# Fitting a nanobody to a cupredoxin-like domain

The target is an EfeO-type cupredoxin-like domain-containing protein from a mine drainage metagenome, and the sequence used here may be just one domain of it. The site is mostly loops, with a strand and a helix contributing at its edges. The binder is a 112-residue nanobody.

Target sequence: MKRTLTTFIATLALVALGAGARPAGAAGVTNEVAAAGATSIVASSDGKFTPSTIVMHVGKTTTLHLTSSGGVHGLVSNRLHIPLTRIQPGKTVNVAVTPTKAGTYVLPCAIFCGLNHANMKLTVIVKQ

Starting nanobody: EVQLVESGGGLVQAGGSLRLSCVASGITIETNVLAWYRQPPGNERDWVATIVGGRTFYADSVKGRFTVSRDNAKNTLYLQMNSLEPEDTATYYCWDDDDEIWGQGTLVTVSS

The two are predicted to dock like this:
């Protein structure tokens, strides 16, 4: 359910680059789990992401497999180029992330996080 | 048939305020996840704020200065922008997450 998918690139400049800035199609092809490049994260109604801290590397793509064990939640990061992503029970949402700069990124829950939403955060540590 | 139309952008001095509107037609927005995004010149589109039900969420860079709200009777999403800074210069877009629809955008320019 990613809606901010680079529409501006694929639809406008489709110069046959094969860049697949295609909104929905990339999820099916890029969902293959690579052992080094995939991480499952569960958002829960008690206001947690599990795991709550993950590690990535500059220039390497990590695919996040996002789901909820209860309630609707959200994830977004302008600095990591993660669009507003709805996370709901019964669905897995896949978001590919390729960081360009090392650092620690704190991503608060951005949609509906239950009673303790102010403390619901995912920490992404990006190493070289 | 489904449209989101932003308005209210313009030129404003730093420290000033603007209120953006996004009028929806062809859909009812009351229960939808709605958001504002902005695209600064030469940069990618950034998330600004989300409203869903009675809850609001803000990017750190705008928290305390911007307020998102909704008028269900007018089928309209608002972004109240206060204490504007030159870094807020961007084209502002509304986004309906449920219908996957963007508006056309409204330009906000903040001069020093």
């Amino acid at each position: 359910m990613k809606r901010t998918l680079t529409t501006f690139i694929a639809t406008l400049a489709l110069v046959a680059l094969g860049a697949g800035a295609r909104p929905a199609g990339a999820a099916g092809v890029t969902n293959e789990v690579a052992a080094a490049g995939a991480t499952s994260i569960v958002a829960s109604s008690d206001g947690k992401f599990t795991p709550s801290t993950i590690v990535m590397h500059v220039g390497k793509t990590t695919t996040l497999h996002l789901t909820s064990s209860g309630g609707v939640h959200g994830l977004v990061s302008n600095r990591l180029h993660i669009p507003l992503t709805r996370i709901q029970p019964g669905k897995t949402v896949n978001v590919a992330v390729t960081p360009t700069k090392a650092g620690t990124y704190v991503l608060p829950c951005a949609i509906f996080c239950g009673l303790n939403h102010a403390n619901m955060k995912l920490t992404v540590i990006v190493k070289q | 048939e489904v449209q989101l139309v932003e308005s209210g952008g313009g030129l404003v001095q730093a420290g000033g305020s603007l209120r953006l509107s996004c009028v929806a037609s062809g859909i009812t927005i009351e229960t939808n996840v709605l958001a504002w995004y902005r695209q600064p010149p030469g940069n990618e589109r950034d998330w600004v704020a989300t409203i869903v039900g009675g809850r609001t969420f803000y990017a750190d860079s705008v928290k305390g200065r911007f307020t998102v709200s909704r008028d269900n009777a007018k089928n309209t999403l608002y972004l109240q922008m206060n204490s504007l800074e030159p870094e807020d210069t961007a084209t502002y877009y509304c986004w309906d997450d449920d219908d996957e629809i963007w508006g056309q955008g409204t330009l906000v320019t903040v001069s020093s």

Residues are numbered sequentially along each chain, without an antibody numbering scheme. All structures and effects on binding are computational predictions, not measurements.

In the starting model, the nanobody's framework meets target residues V76, N78 and L84. CDR1 and CDR2 cover the target's A110, I111 and H117, while CDR3 pairs with its R86. Each trial makes substitutions in the best design so far and is compared with it.

## CDR2 and the acidic stretch of CDR3

Trial 1 is T50K + E100I, and its predicted effect on binding is strongly negative. The binder's T50 only grazes target L84 and A110, and its E100 has no steady partner. The variant cannot be placed reliably on the target. A long, charged lysine may suit those nonpolar neighbors poorly, though either substitution could be responsible.

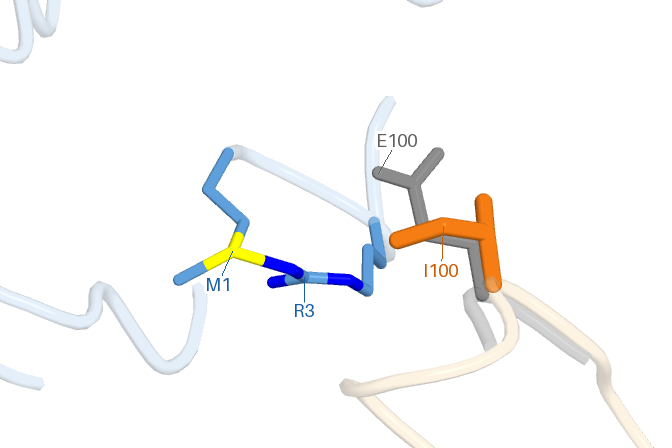
E100I is overlaid on the earlier pose near target M1 and R3, with the old side chain gray, the new one orange and target residues blue. The close-ups each come from a single predicted structure, whose polar contacts are dashed; a bond that most other predictions lack is treated as absent in the text.

With D97W + E100W in trial 2, the modelled association is disfavored relative to the starting design. The binder's D97 forms a salt bridge with target R86, which a neutral tryptophan cannot reproduce. That loss is a plausible cause, but no dependable pose emerges.

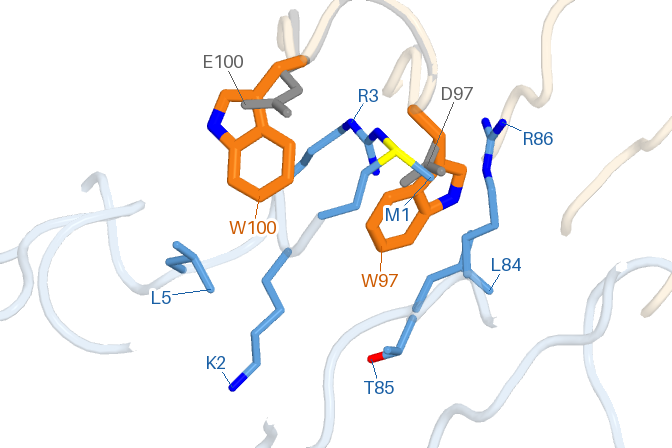
D97W + E100W is overlaid on the earlier pose, near target R3, L84 and R86.

Under F57Y + D98K in trial 3, predicted affinity moves downward. The binder's F57 rests against target A110 and I111, and its D98 also pairs with target R86. The substitutions add a hydroxyl by a nonpolar patch and a positive charge by an arginine. Either might be unwelcome, and the new pose is uncertain.

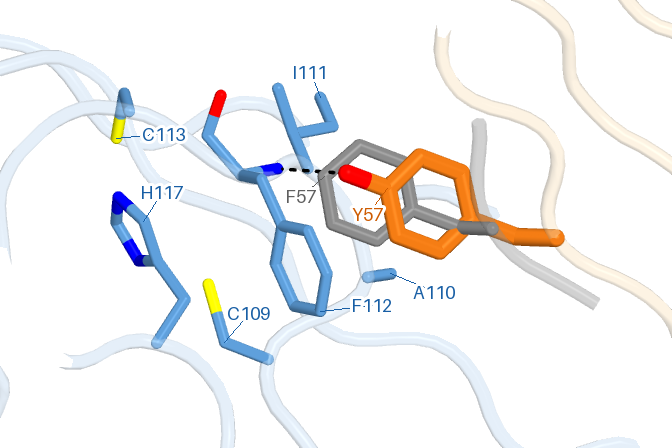
F57Y is shown beside target A110, I111 and F112.

Trial 4, D97M + D98E, has a negative computed effect. Both aspartates that pair with target R86 change: one loses its charge and the other grows longer. Weaker pairing is a reasonable guess, though the model settles on no clear arrangement.

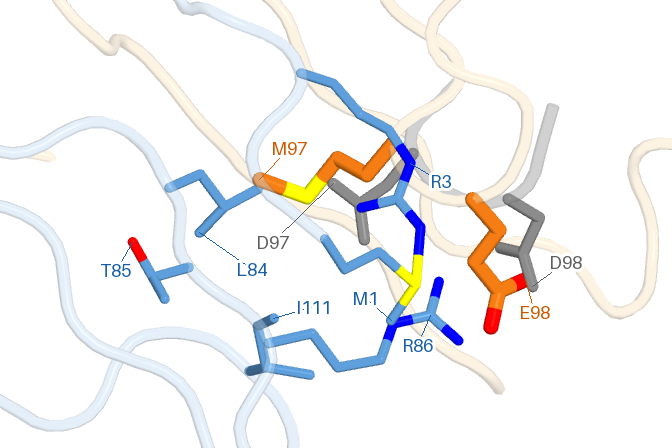
D97M + D98E is overlaid on the earlier pose around target L84, T85 and R86.

In trial 5, the binder carrying W95K + D97E is predicted to associate less favorably than the starting design. Its W95 has no consistent target contact to lose, and glutamate keeps the charge that D97 offers target R86. With the pose unresolved, the extra length and the new lysine are both suspects.

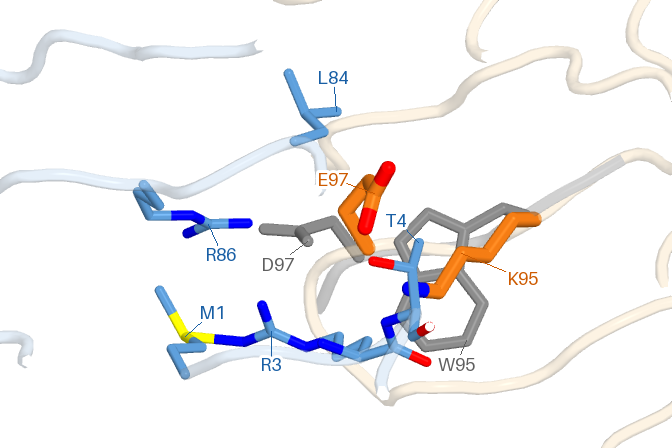
W95K + D97E is overlaid on the earlier pose, near target R3, L84 and R86.

Trial 6 brings T50S + D98N, and expected affinity falls. Serine removes a methyl group near target L84 and A110, while asparagine keeps the shape of the binder's D98 without its charge. Losing the salt bridge to target R86 could matter, but the variant has no trustworthy pose.

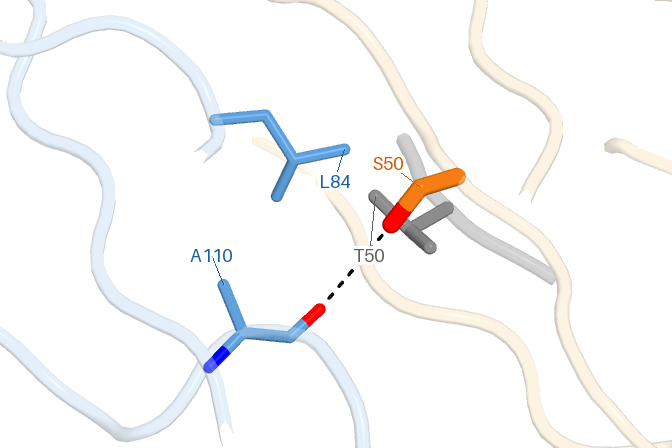
T50S is shown next to target L84 and A110.

The predicted effect of R55K + D96S in trial 7 is negative. The binder's R55 lies against target H117 and hydrogen bonds to it, whereas its D96 has no regular partner. Lysine lacks arginine's flat, hydrogen-bonding tip, which may count here, although the new contacts cannot be read with confidence.

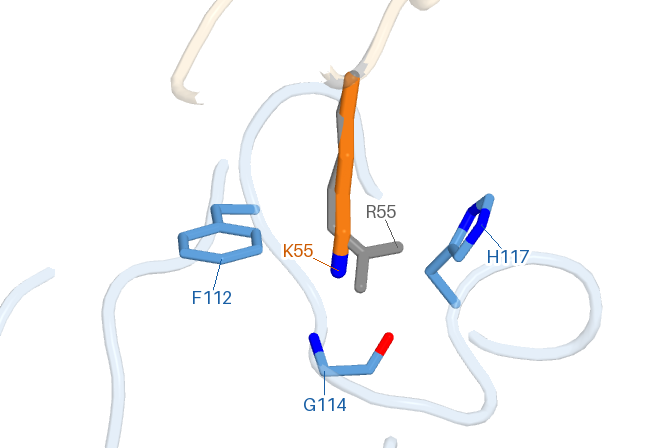
R55K is overlaid on the earlier pose beside target F112, G114 and H117.

With W95I alone in trial 8, the computed association is disfavored. The binder's W95 makes no steady target contact, yet replacing it leaves the pose uncertain. The contacts do not explain this; perhaps tryptophan helps support CDR3.

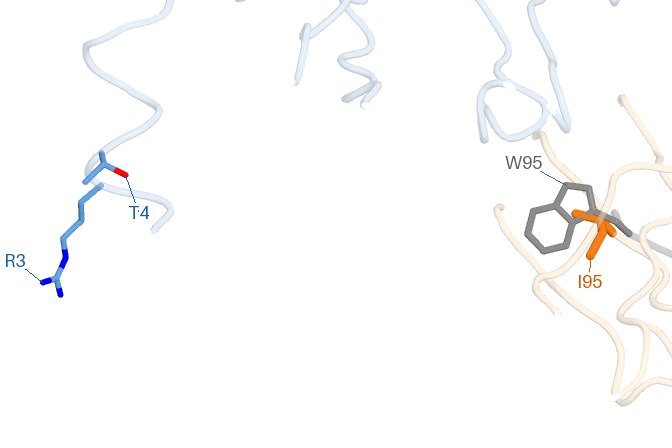
W95I is shown with target R3 and T4.

Under D97W + E100Y in trial 9, modelled affinity drops. As in trial 2, the binder gives up the D97 salt bridge to target R86, gains an aromatic at position 100 and has no reliable placement. None of the substitutions so far is carried forward.

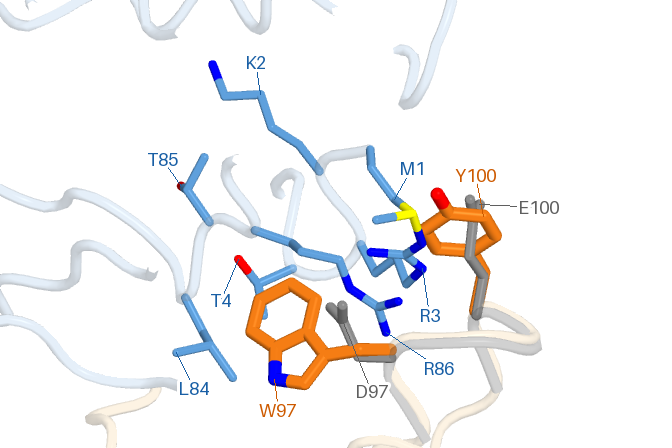
D97W + E100Y is overlaid on the earlier pose, near target R3, L84 and R86.

## The loop around target I111

Trial 10 is F57V, and its predicted effect on binding is strongly positive. Valine keeps phenylalanine's contacts with target A110 and I111 and also reaches F112. The pose shifts: the binder's T50 gains a hydrogen bond to the backbone of target A110, while its V52 slips away from target I111. The smaller side chain probably lets CDR2 settle more snugly against this loop. This becomes the best design so far.

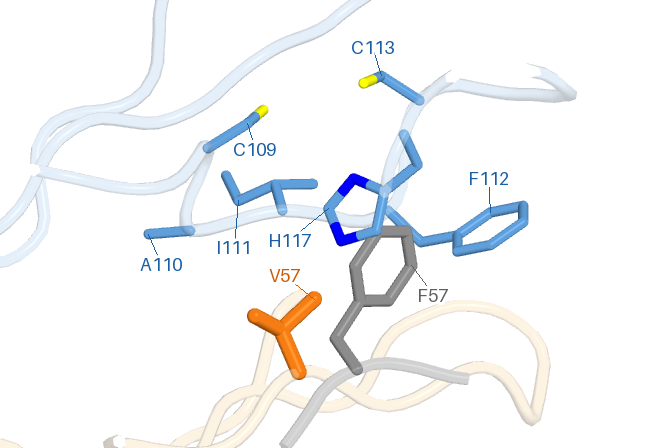
F57V is shown against target A110, I111 and F112.

Adding V33L + V52R in trial 11 gives an association that the model favors over the best design so far. At binder position 33, leucine touches target R86 and I111, just as valine does in the shifted pose. At 52, valine only brushes target I111, whereas arginine lies against both I111 and V72. The binder's T50 also closes on target L84. Arginine's long stem plausibly fills a gap, though the credit belongs to the pair, and both are kept.

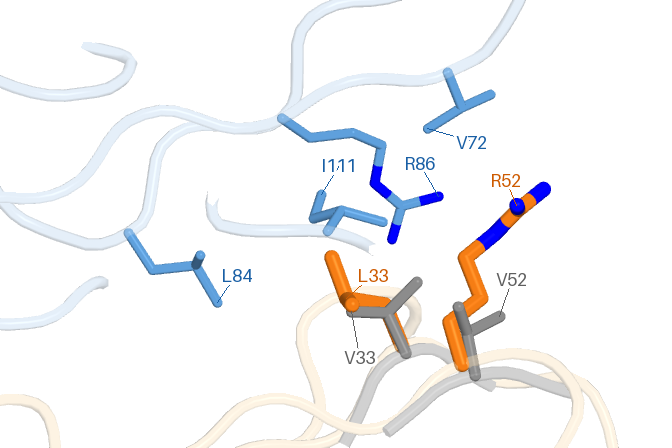
V33L + V52R is shown among target V72, L84, R86 and I111.

Under L33I + V57F in trial 12, predicted affinity moves sharply downward. The binder's L33 contacts target R86 and I111, and its V57 contacts target A110, I111 and F112; the variant has no convincing pose. Given trial 10, the returning ring is the likelier culprit. Both are discarded.

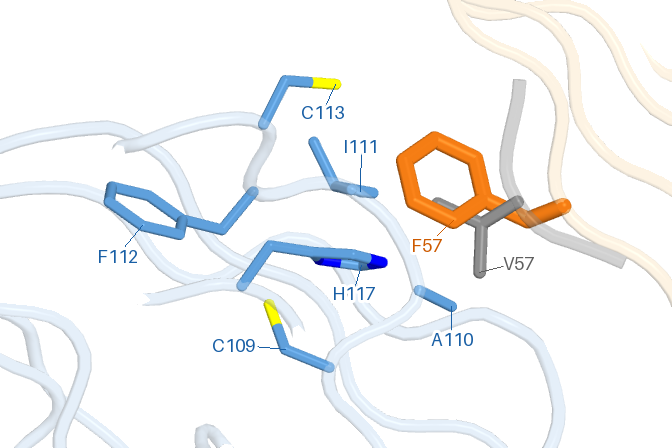
V57F is shown beside target A110, I111 and F112.

The computed effect of R52S + R55S in trial 13 is strongly negative. The binder's S52 loses target V72 and merely skims I111 and F112. Its R55 by now leans on target F112, a contact serine retains. Elsewhere, the binder loses E44's hydrogen bond to target H81 and T50's contact with target L84. The changes suggest that reach matters at 52, without isolating it, and both arginines stay.

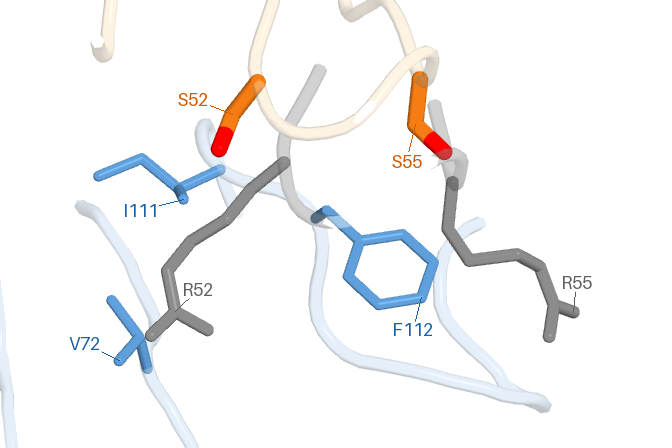
R52S + R55S is shown near target V72, I111 and F112.

## Around target L84 and R86

In trial 14, the binder carrying L33F + I101L is strongly disfavored in the prediction. Phenylalanine adds target L84 to leucine's contacts with R86 and I111, but the pose shifts and the binder's T50 loses its hold on that same L84. Position 101 also loses contact with target A19. The ring may crowd this spot, and the pair is dropped.

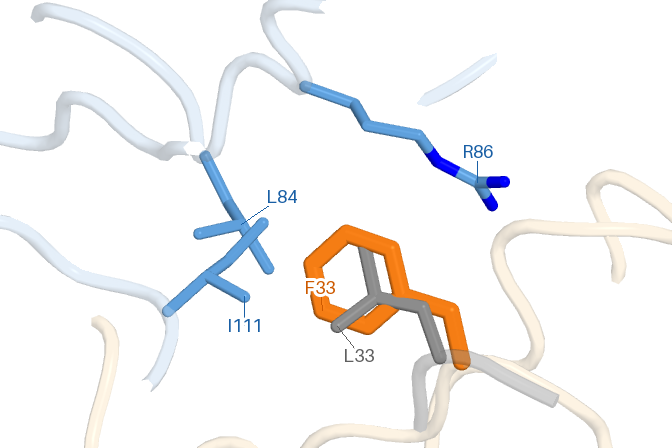
L33F is shown among target L84, R86 and I111.

With T50W + R52V in trial 15, expected affinity falls steeply. The binder's T50 fits against target L84 and hydrogen bonds to the A110 backbone, while its R52 spans target V72 and I111. Tryptophan is probably too bulky for the first job and valine too short for the second. No pose is firm enough to check, and neither is kept.

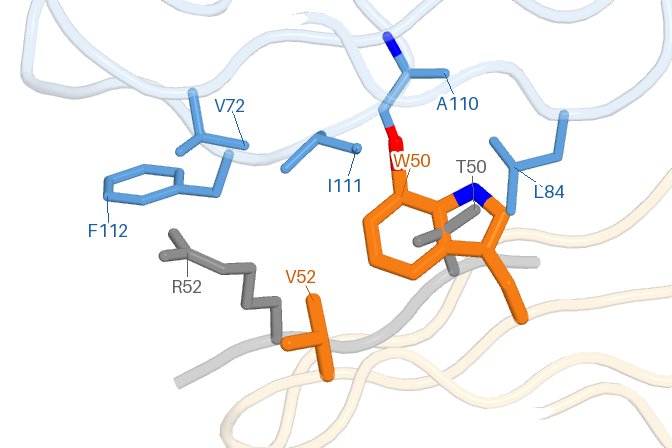
T50W + R52V is shown near target V72, L84, A110 and I111.

Trial 16, L33F + D98E, has a strongly negative predicted effect and is also rejected. The binder's E98 preserves the salt bridge to target R86, and its F33 touches target V72 as well as R86 and I111. Yet the pose shifts again. Both F33 variants gain a neighbor and fare much worse, which suggests that the ring displaces the binder, although it is never tested alone.

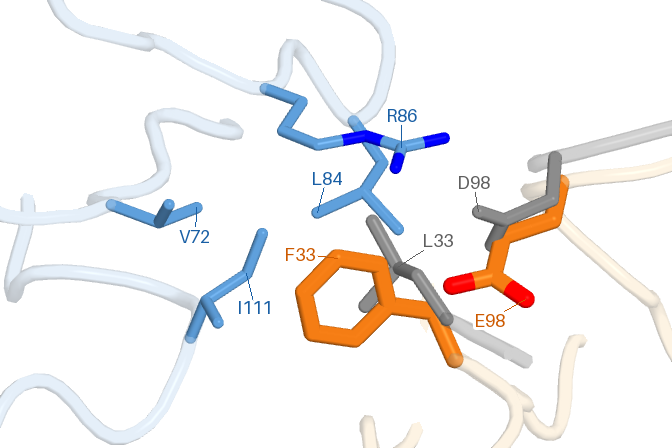
L33F + D98E is shown around target V72, L84, R86 and I111.

## CDR3 and CDR1

For W95F + E100P in trial 17, the modelled association is disfavored relative to the best design so far. In that design, the binder's W95 touches target R22 and P23, and its E100 lies against R22 and forms a salt bridge with it. Neither replacement keeps a steady contact, and the pose moves. Those losses may explain the result, or proline may distort CDR3. The original residues remain.

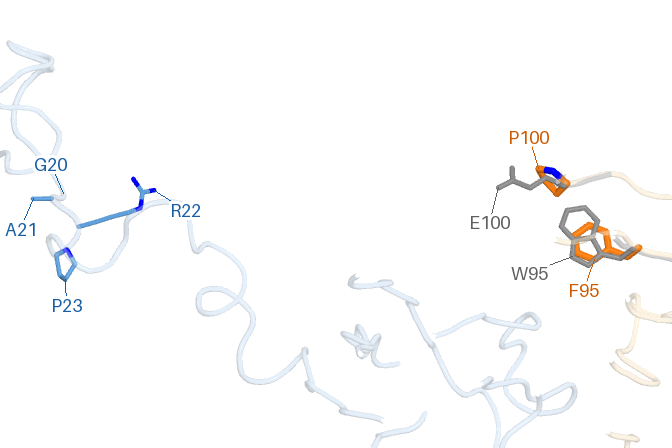
W95F + E100P is shown near target R22 and P23.

Under T28S in trial 18, predicted affinity barely moves. Neither threonine nor serine makes a lasting target contact from this CDR1 position, so a neutral result makes sense. The binder keeps T28.

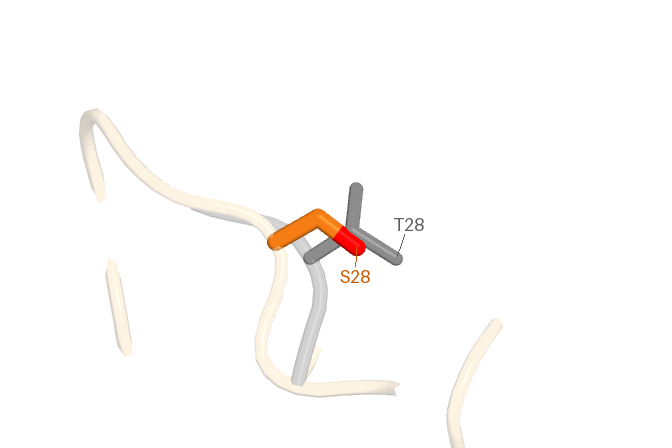
T28S is shown with no target residue close enough to draw.

Trial 19 is L33I + D99N, and its computed effect on binding is positive. Isoleucine keeps leucine's contacts with target R86 and I111, and binder position 99 has no steady partner before or after. The visible gain is at the binder's R52, which now hydrogen bonds to the backbones of target V72 and F112. A subtly different fit at 33 or the lost charge at 99 could be responsible. Both are kept, and the result strengthens the suspicion that V57F drove the loss in trial 12.

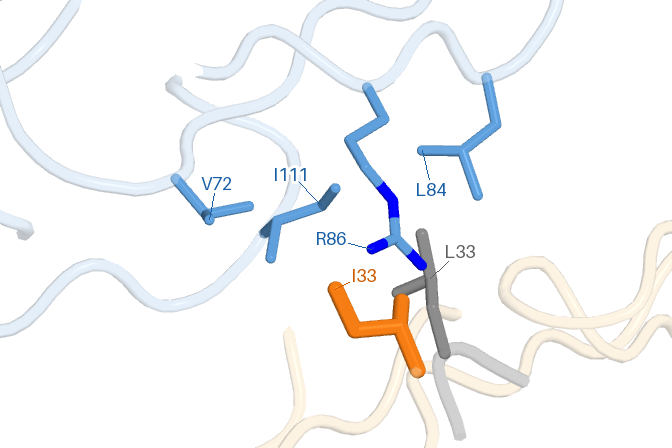
L33I is shown among target V72, L84, R86 and I111.

## What this target wants from a binder

The best design overall comes from trial 19 and carries V33I + V52R + F57V + D99N. It is predicted to bind far better than the starting nanobody, with a confidently modelled interface.

Final nanobody: EVQLVESGGGLVQAGGSLRLSCVASGITIETNILAWYRQPPGNERDWVATIRGGRTVYADSVKGRFTVSRDNAKNTLYLQMNSLEPEDTATYYCWDDDNEIWGQGTLVTVSS

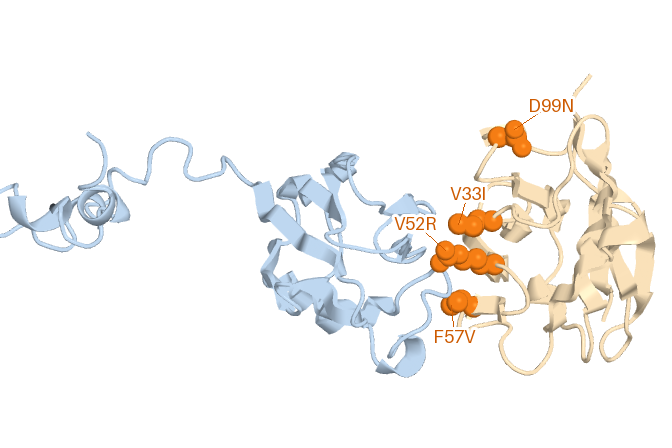
The final complex is shown with the target pale blue, the binder pale orange and side chains that differ from the start as orange spheres.

The predictions favor a close fit to the target's A110–F112 loop. The clearest preference is for a small hydrophobic side chain at binder position 57, where valine alone brings a large predicted gain. They also favor an aliphatic isoleucine at 33 against target R86 and I111, and a threonine at 50 that touches target L84 and bonds to the A110 backbone. Arginine at 52 supplies both reach and backbone hydrogen bonds, while the binder's R55 rests on target F112.

Around this center, the favored design keeps the binder's D97 and D98 paired with target R86. Its framework contributes too, though it is never varied: Y37 bonds to the backbone of target L84, E44 bonds to target H81, D46 and W47 meet target N78, and W47 also covers target V76.

The predictions argue against aromatic rings at binder positions 33 and 57, long or bulky residues at 50, short ones at 52, and replacing W95 or the aspartates at 97 and 98. Most of these cautions come from paired substitutions, so they are less certain than the preference for valine at 57.